# Editing a minibinder against NimA

The surface covered by this binder ran across several strands of the bacterial nitroimidazole reductase NimA and onto the adjoining helices and loops. It offered aromatic and aliphatic side chains for packing, backbone groups for hydrogen bonding, and several lysines.

Target sequence: MRKDVTDDPAIVAEVLRAAEFMSLAVQDAQGLYCVPVNFACRDGVLFFHSAKKGRKIEALRRAEAAGTSVAFSAATDLKVKTGDKACQWGYTFRCVLGSGTVRELSDPAEARAGLGVIMAKYAGSDDFPYDEGILTKTAVLALRVGQATARLKLA

Starting minibinder, 88 residues: SKYEGMSQKELIKIVMEEAEKVYKRLGMEKEKEMFKKQALMALMNLEQEDEDLKKAEVEFLEVAKSGDDKKAAEILKKLFQYYMLVLQ

All structures and outcomes here were computed rather than measured, so read every binding effect as a prediction.

Initially, the binder's helix 2 lay against target P36 and N38, the following loop reached target G54 and R55, and helix 4 contacted target H49, M119, Y130 and I134, among others. Each variant was made from the best design so far, the incumbent.

## 1. M44K+D52F

With M44K+D52F, the binder was expected to bind far less tightly. M44 in helix 2 had packed against target P36, and D52 in helix 3 had formed a salt bridge with target K137. The variant could not be placed reliably. Both edits plausibly spoiled a chemical match, but their effects could not be separated.

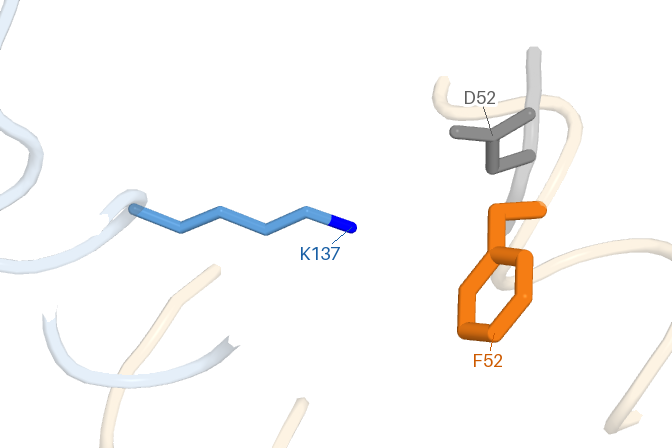
D52F beside target K137, with the old side chain gray, the new one orange and target residues blue. Throughout, dashed lines are the polar contacts of just the one model drawn; some don't hold up in repeat predictions, and the text doesn't count them.

## 2. I14L+D50E+E57I+Y83F

The I14L+D50E+E57I+Y83F variant was a worse predicted binder than the incumbent. Loop residue E50 kept the salt bridge to target K137, while the three helical positions had no stable target contact before or after. Elsewhere, N45 lost its hydrogen bond to target K56 and M84 its packing against target H49, suggesting an indirect cost.

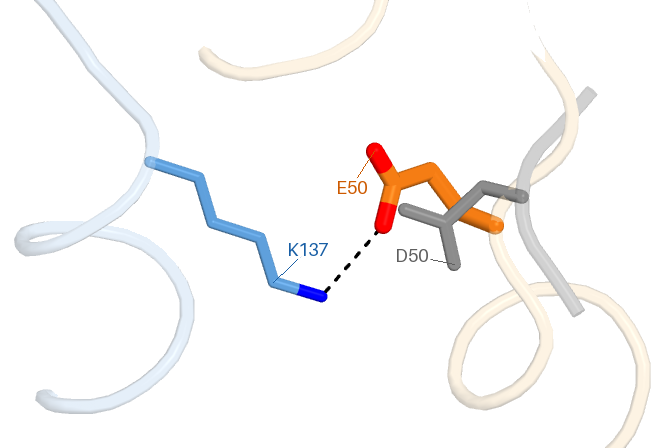
D50E beside target K137.

## 3. M84F

The model said M84F strengthened the interface, and this variant became the incumbent. In helix 4, methionine had packed against target H49, M119 and Y122. Phenylalanine lay against target N38, I118, M119 and Y122, keeping the backbone hydrogen bond to H49. The rigid ring probably filled this largely hydrophobic patch better, outweighing lost packing between M41 and target F21 and between F80 and target F128.

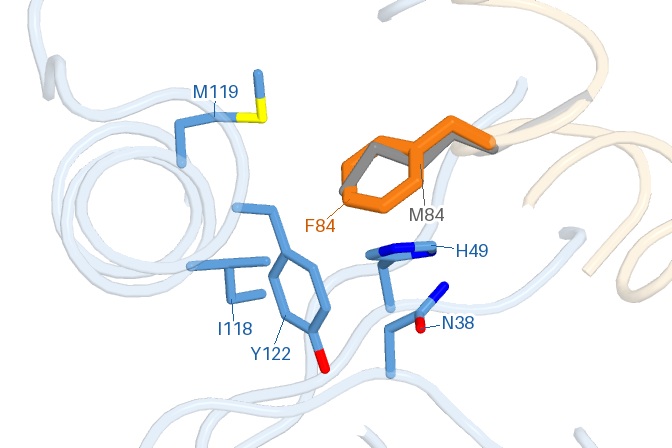
M84F among target N38, H49, I118, M119 and Y122.

## 4. M44I+D52S+F84Y+L85F

With M44I+D52S+F84Y+L85F, binding was expected to be weaker. I44 still met target P36, and F85 in helix 4 added target L115 and L135 to its neighbors. However, S52 gave up the salt bridge to target K137, and Y84 no longer packed against target I118 or Y122. The missing charge or the added hydroxyl may have outweighed the extra packing.

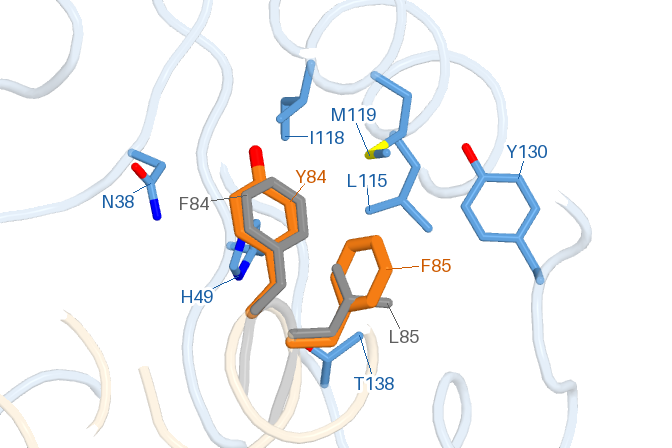
L85F and F84Y with target N38, H49, L115, I118, M119, Y130 and T138.

## 5. A39G+D50E+Q88N

The A39G+D50E+Q88N variant was predicted to bind better than the incumbent and replaced it. Position 39 in helix 2 had no lasting target contact either way, and E50 lost the bridge to target K137. The shorter terminal N88 kept its backbone hydrogen bond to target K56 but released target N38 and H49. New packing appeared at binder M41, N45 and Y82, while L85 and V86 lost some. These mixed changes did not clearly explain the gain.

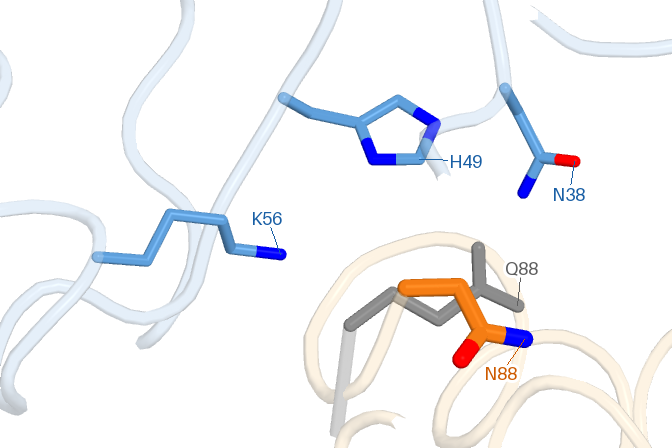
Q88N near target N38, H49 and K56.

## 6. E47R+L87S

According to the model, E47R+L87S greatly weakened the interface. Loop residue E47 had rested against target G54 and R55 and hydrogen-bonded to the backbone there, whereas L87 in helix 4 only grazed target K56. No dependable binding arrangement emerged. Arginine probably suited this positively charged stretch poorly, though losing a helix-favoring leucine could also have mattered.

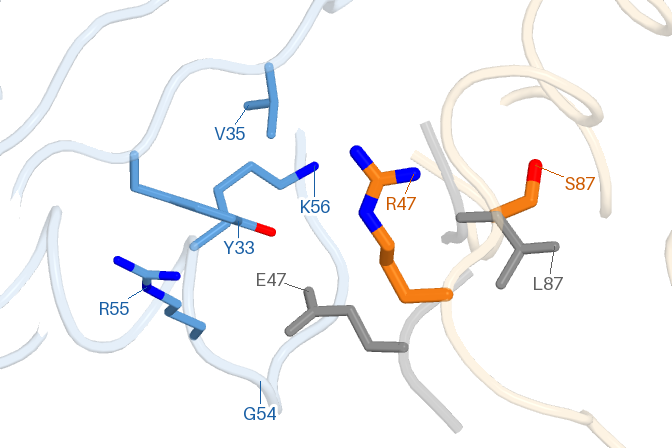
E47R and L87S with target Y33, V35, G54, R55 and K56.

## 7. V86Y

With V86Y, the binder was expected to bind about as tightly, so the incumbent stayed. In helix 4, both residues packed against target A51 and K137 and made a backbone-to-backbone hydrogen bond with A51. That bond uses no side-chain atoms, which may explain the tolerance. Other contacts were both gained and lost.

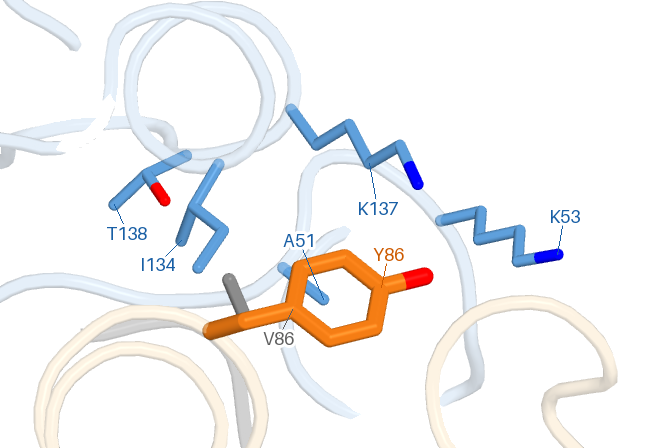
V86Y beside target A51, K53, I134, K137 and T138.

## 8. F80Y+F84Y+V86I

The F80Y+F84Y+V86I variant was a far worse predicted binder than the incumbent. Of these helix 4 residues, F80 had made no stable target contact, F84 had occupied the patch around target M119, and V86 had held target A51. The modelled complex was too uncertain to read. Tyrosine at 84 again accompanied a loss, perhaps because burying a hydroxyl is costly, but it was never tested alone.

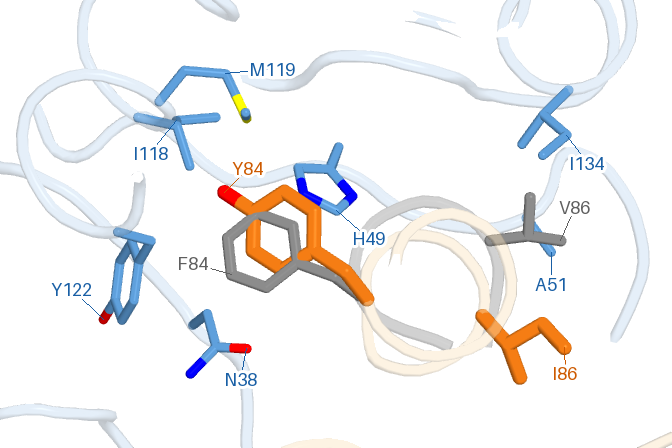
F84Y and V86I with target N38, H49, A51, I118, M119, Y122 and I134.

## 9. Q38S+K78W+V86S

The model indicated that Q38S+K78W+V86S weakened the interface. In helix 4, W78 packed against target D131 and I134, which lysine had only brushed, and hydrogen-bonded to D131. However, S38 in helix 2 lost the hydrogen bond to target N38, and S86 lost its firm packing and its backbone bond to target A51. The serines were probably too small to preserve those contacts.

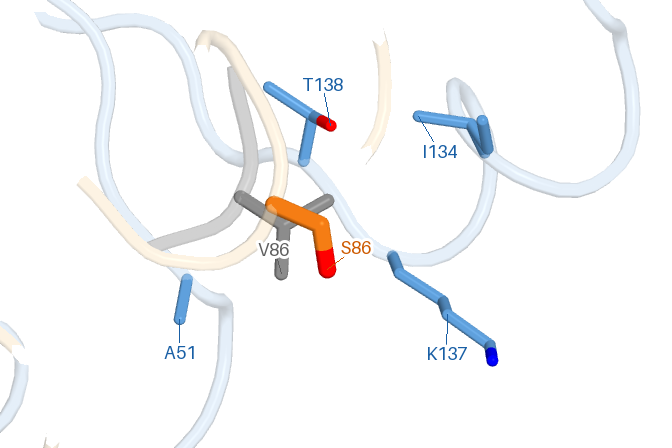
V86S beside target A51, I134, K137 and T138.

## 10. N88W

With N88W, the binder was expected to bind much less tightly. The terminal residue kept its backbone bond to target K56 and now packed against target P36, V37 and N38. Meanwhile, M41 lost target V37 and N38, and N45 lost its hydrogen bond to the backbone of target P36. The bulky indole apparently competed with helix 2 for the same surface.

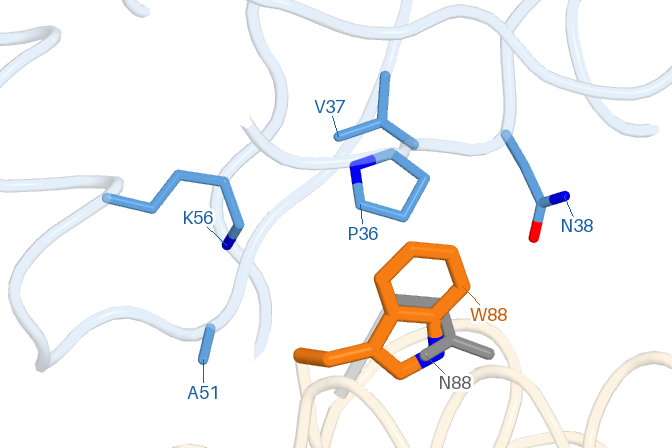
N88W with target P36, V37, N38, A51 and K56.

## 11. N45P+F84L+L85Q

The N45P+F84L+L85Q variant was computed to be a far worse binder than the incumbent. N45 had bonded to target P36, F84 had packed around target M119, and L85 had lain against target H49, Y130 and I134. No trustworthy placement was found. Proline could have distorted helix 2, while the other edits reduced helix 4's hydrophobic surface.

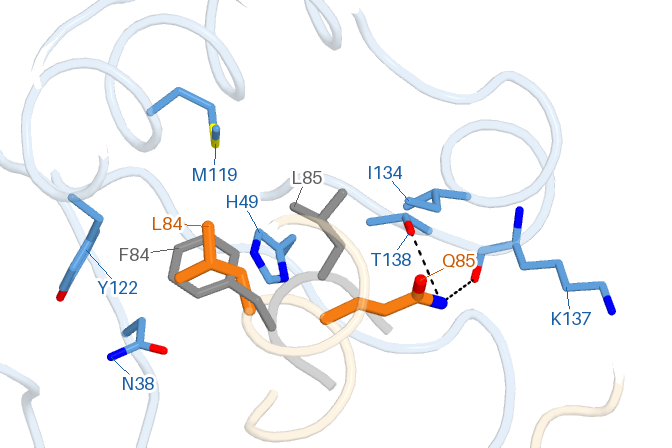
F84L and L85Q with target N38, H49, M119, Y122, I134, K137 and T138.

## 12. L40Q+Q48F

The model said L40Q+Q48F strengthened the interface, and both edits were carried forward. Position 40 in helix 2 made no persistent target contact in either form. In the loop, Q48 had packed against target K53, and F48 reached target A51 as well. Nearby, E50 gained salt bridges to target K53 and K137. A ring against alanine's methyl group and lysine's aliphatic stem plausibly steadied the loop, although neither edit was isolated.

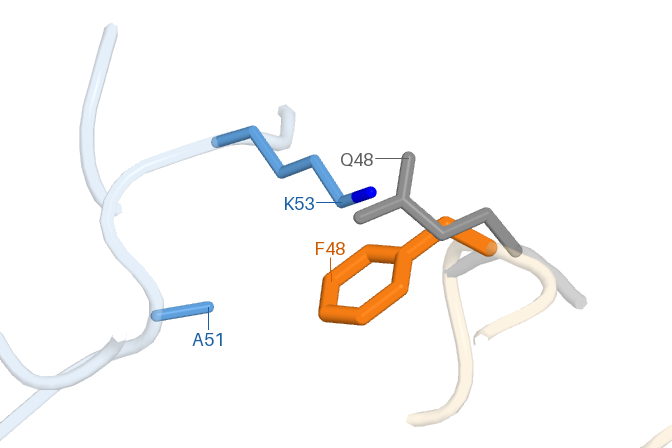
Q48F beside target A51 and K53.

## 13. Y82W

With Y82W, binding was expected to be about as tight, and the incumbent remained. Either ring in helix 4 packed against target I134 and K137. The tyrosine's hydrogen bond to that lysine disappeared, as did the salt bridge from binder D52. The broader indole may have compensated for these polar losses.

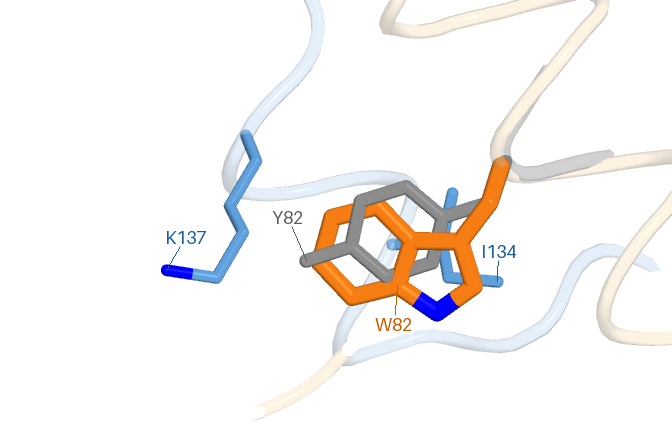
Y82W beside target I134 and K137.

## 14. F48Y+Q81L+Y82F+L87E

The F48Y+Q81L+Y82F+L87E variant was a much poorer predicted binder than the incumbent. Y48 and F82 kept their packing partners, though F82 could not hydrogen-bond to target K137, and E87 lost a glancing contact with target K56. In helix 4, Q81 had bonded to the backbone of target P129 and D131 and packed against target F128, Y130 and I134. L81 retained only F128, making the missing amide a likely but unproven contributor.

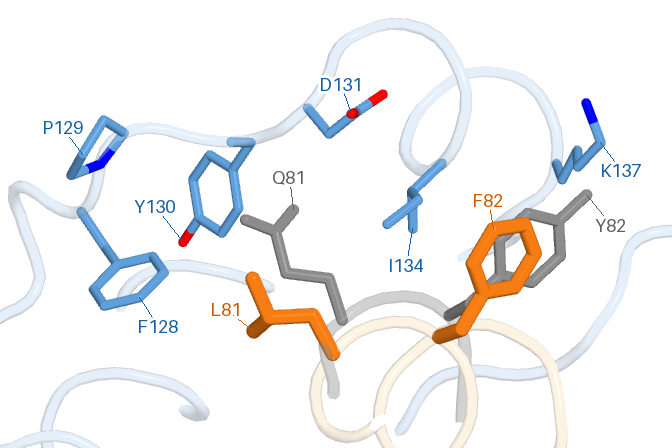
Q81L and Y82F with target F128, P129, Y130, D131, I134 and K137.

## 15. N45L+E47R+Q81Y

In the model, N45L+E47R+Q81Y severely weakened the interface. All three original residues had hydrogen-bonded to the target's backbone: N45 at P36, E47 at R55 and K56, and Q81 at P129 and D131. The variant had no reliable bound position, possibly because such bonds demand a reach and polarity that the replacements lacked.

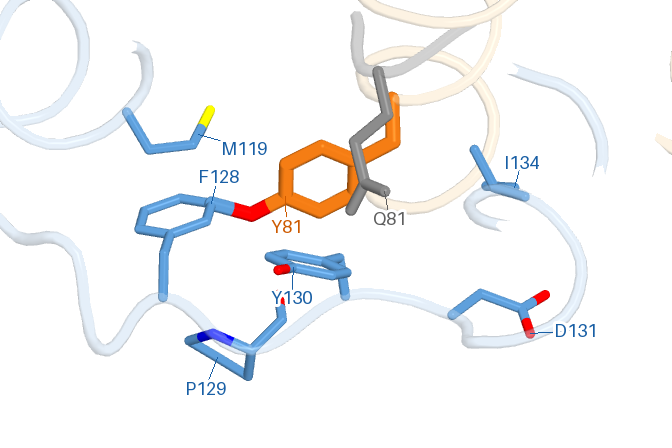
Q81Y with target M119, F128, P129, Y130, D131 and I134.

## 16. M6K+G39A+Y82W+Y83I

With M6K+G39A+Y82W+Y83I, the binder was expected to bind more tightly, and all four edits were kept. Loop position 6 and helical positions 39 and 83 had no stable target contacts before or after. W82 packed against target I134 and K137 without tyrosine's hydrogen bond, while D52 lost its salt bridge and L85 its packing against target H49. The contacts did not explain the gain. Since Y82W alone was neutral, the other edits probably contributed, perhaps through alanine stabilizing helix 2.

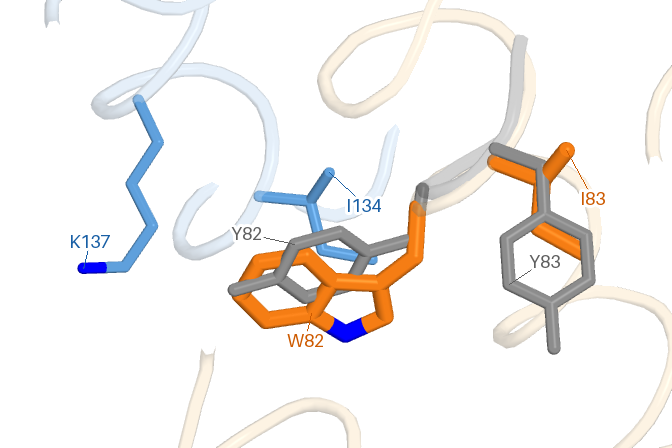
Y82W and Y83I with target I134 and K137.

## The final design and what NimA wants

Variant 16 was the overall best, predicted to bind far better than the start, with a confidently modelled interface. It carried M6K+L40Q+Q48F+D50E+Y82W+Y83I+M84F+Q88N, position 39 having returned to alanine.

Final sequence: SKYEGKSQKELIKIVMEEAEKVYKRLGMEKEKEMFKKQAQMALMNLEFEEEDLKKAEVEFLEVAKSGDDKKAAEILKKLFQWIFLVLN

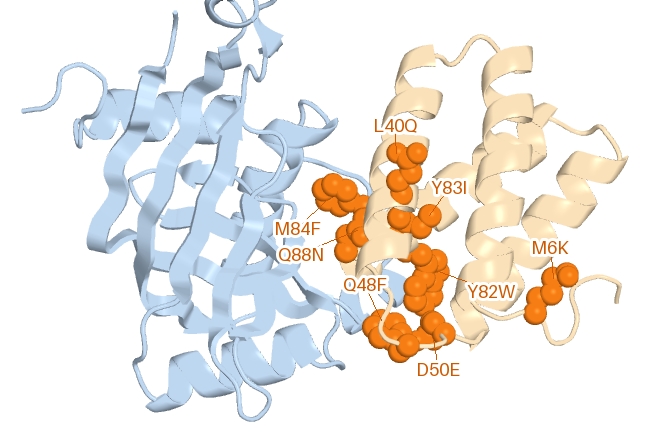
The final complex, with the target pale blue, the binder pale orange and side chains that differ from the start as orange spheres.

The predictions favored a hydrophobic face on helix 4: phenylalanine at 84 against target I118, M119 and Y122, leucine at 85, tyrosine or tryptophan at 82, and valine or tyrosine at 86. Around it, the best designs retained the hydrogen-bonding residues Q38, N45, E47 and Q81. In the loop, the favored combination placed F48 against target A51 and K53, with an acidic residue at 50 near the target's lysines.

The clearest predicted liability was tryptophan at 88. Variants with tyrosine at 84, arginine at 47, serine at 86, or replacements for N45, D52 or Q81 were also disfavored, although those edits always came with others. Overall, the predictions favored extra packing where it left the hydrogen bonds to the target's backbone in place.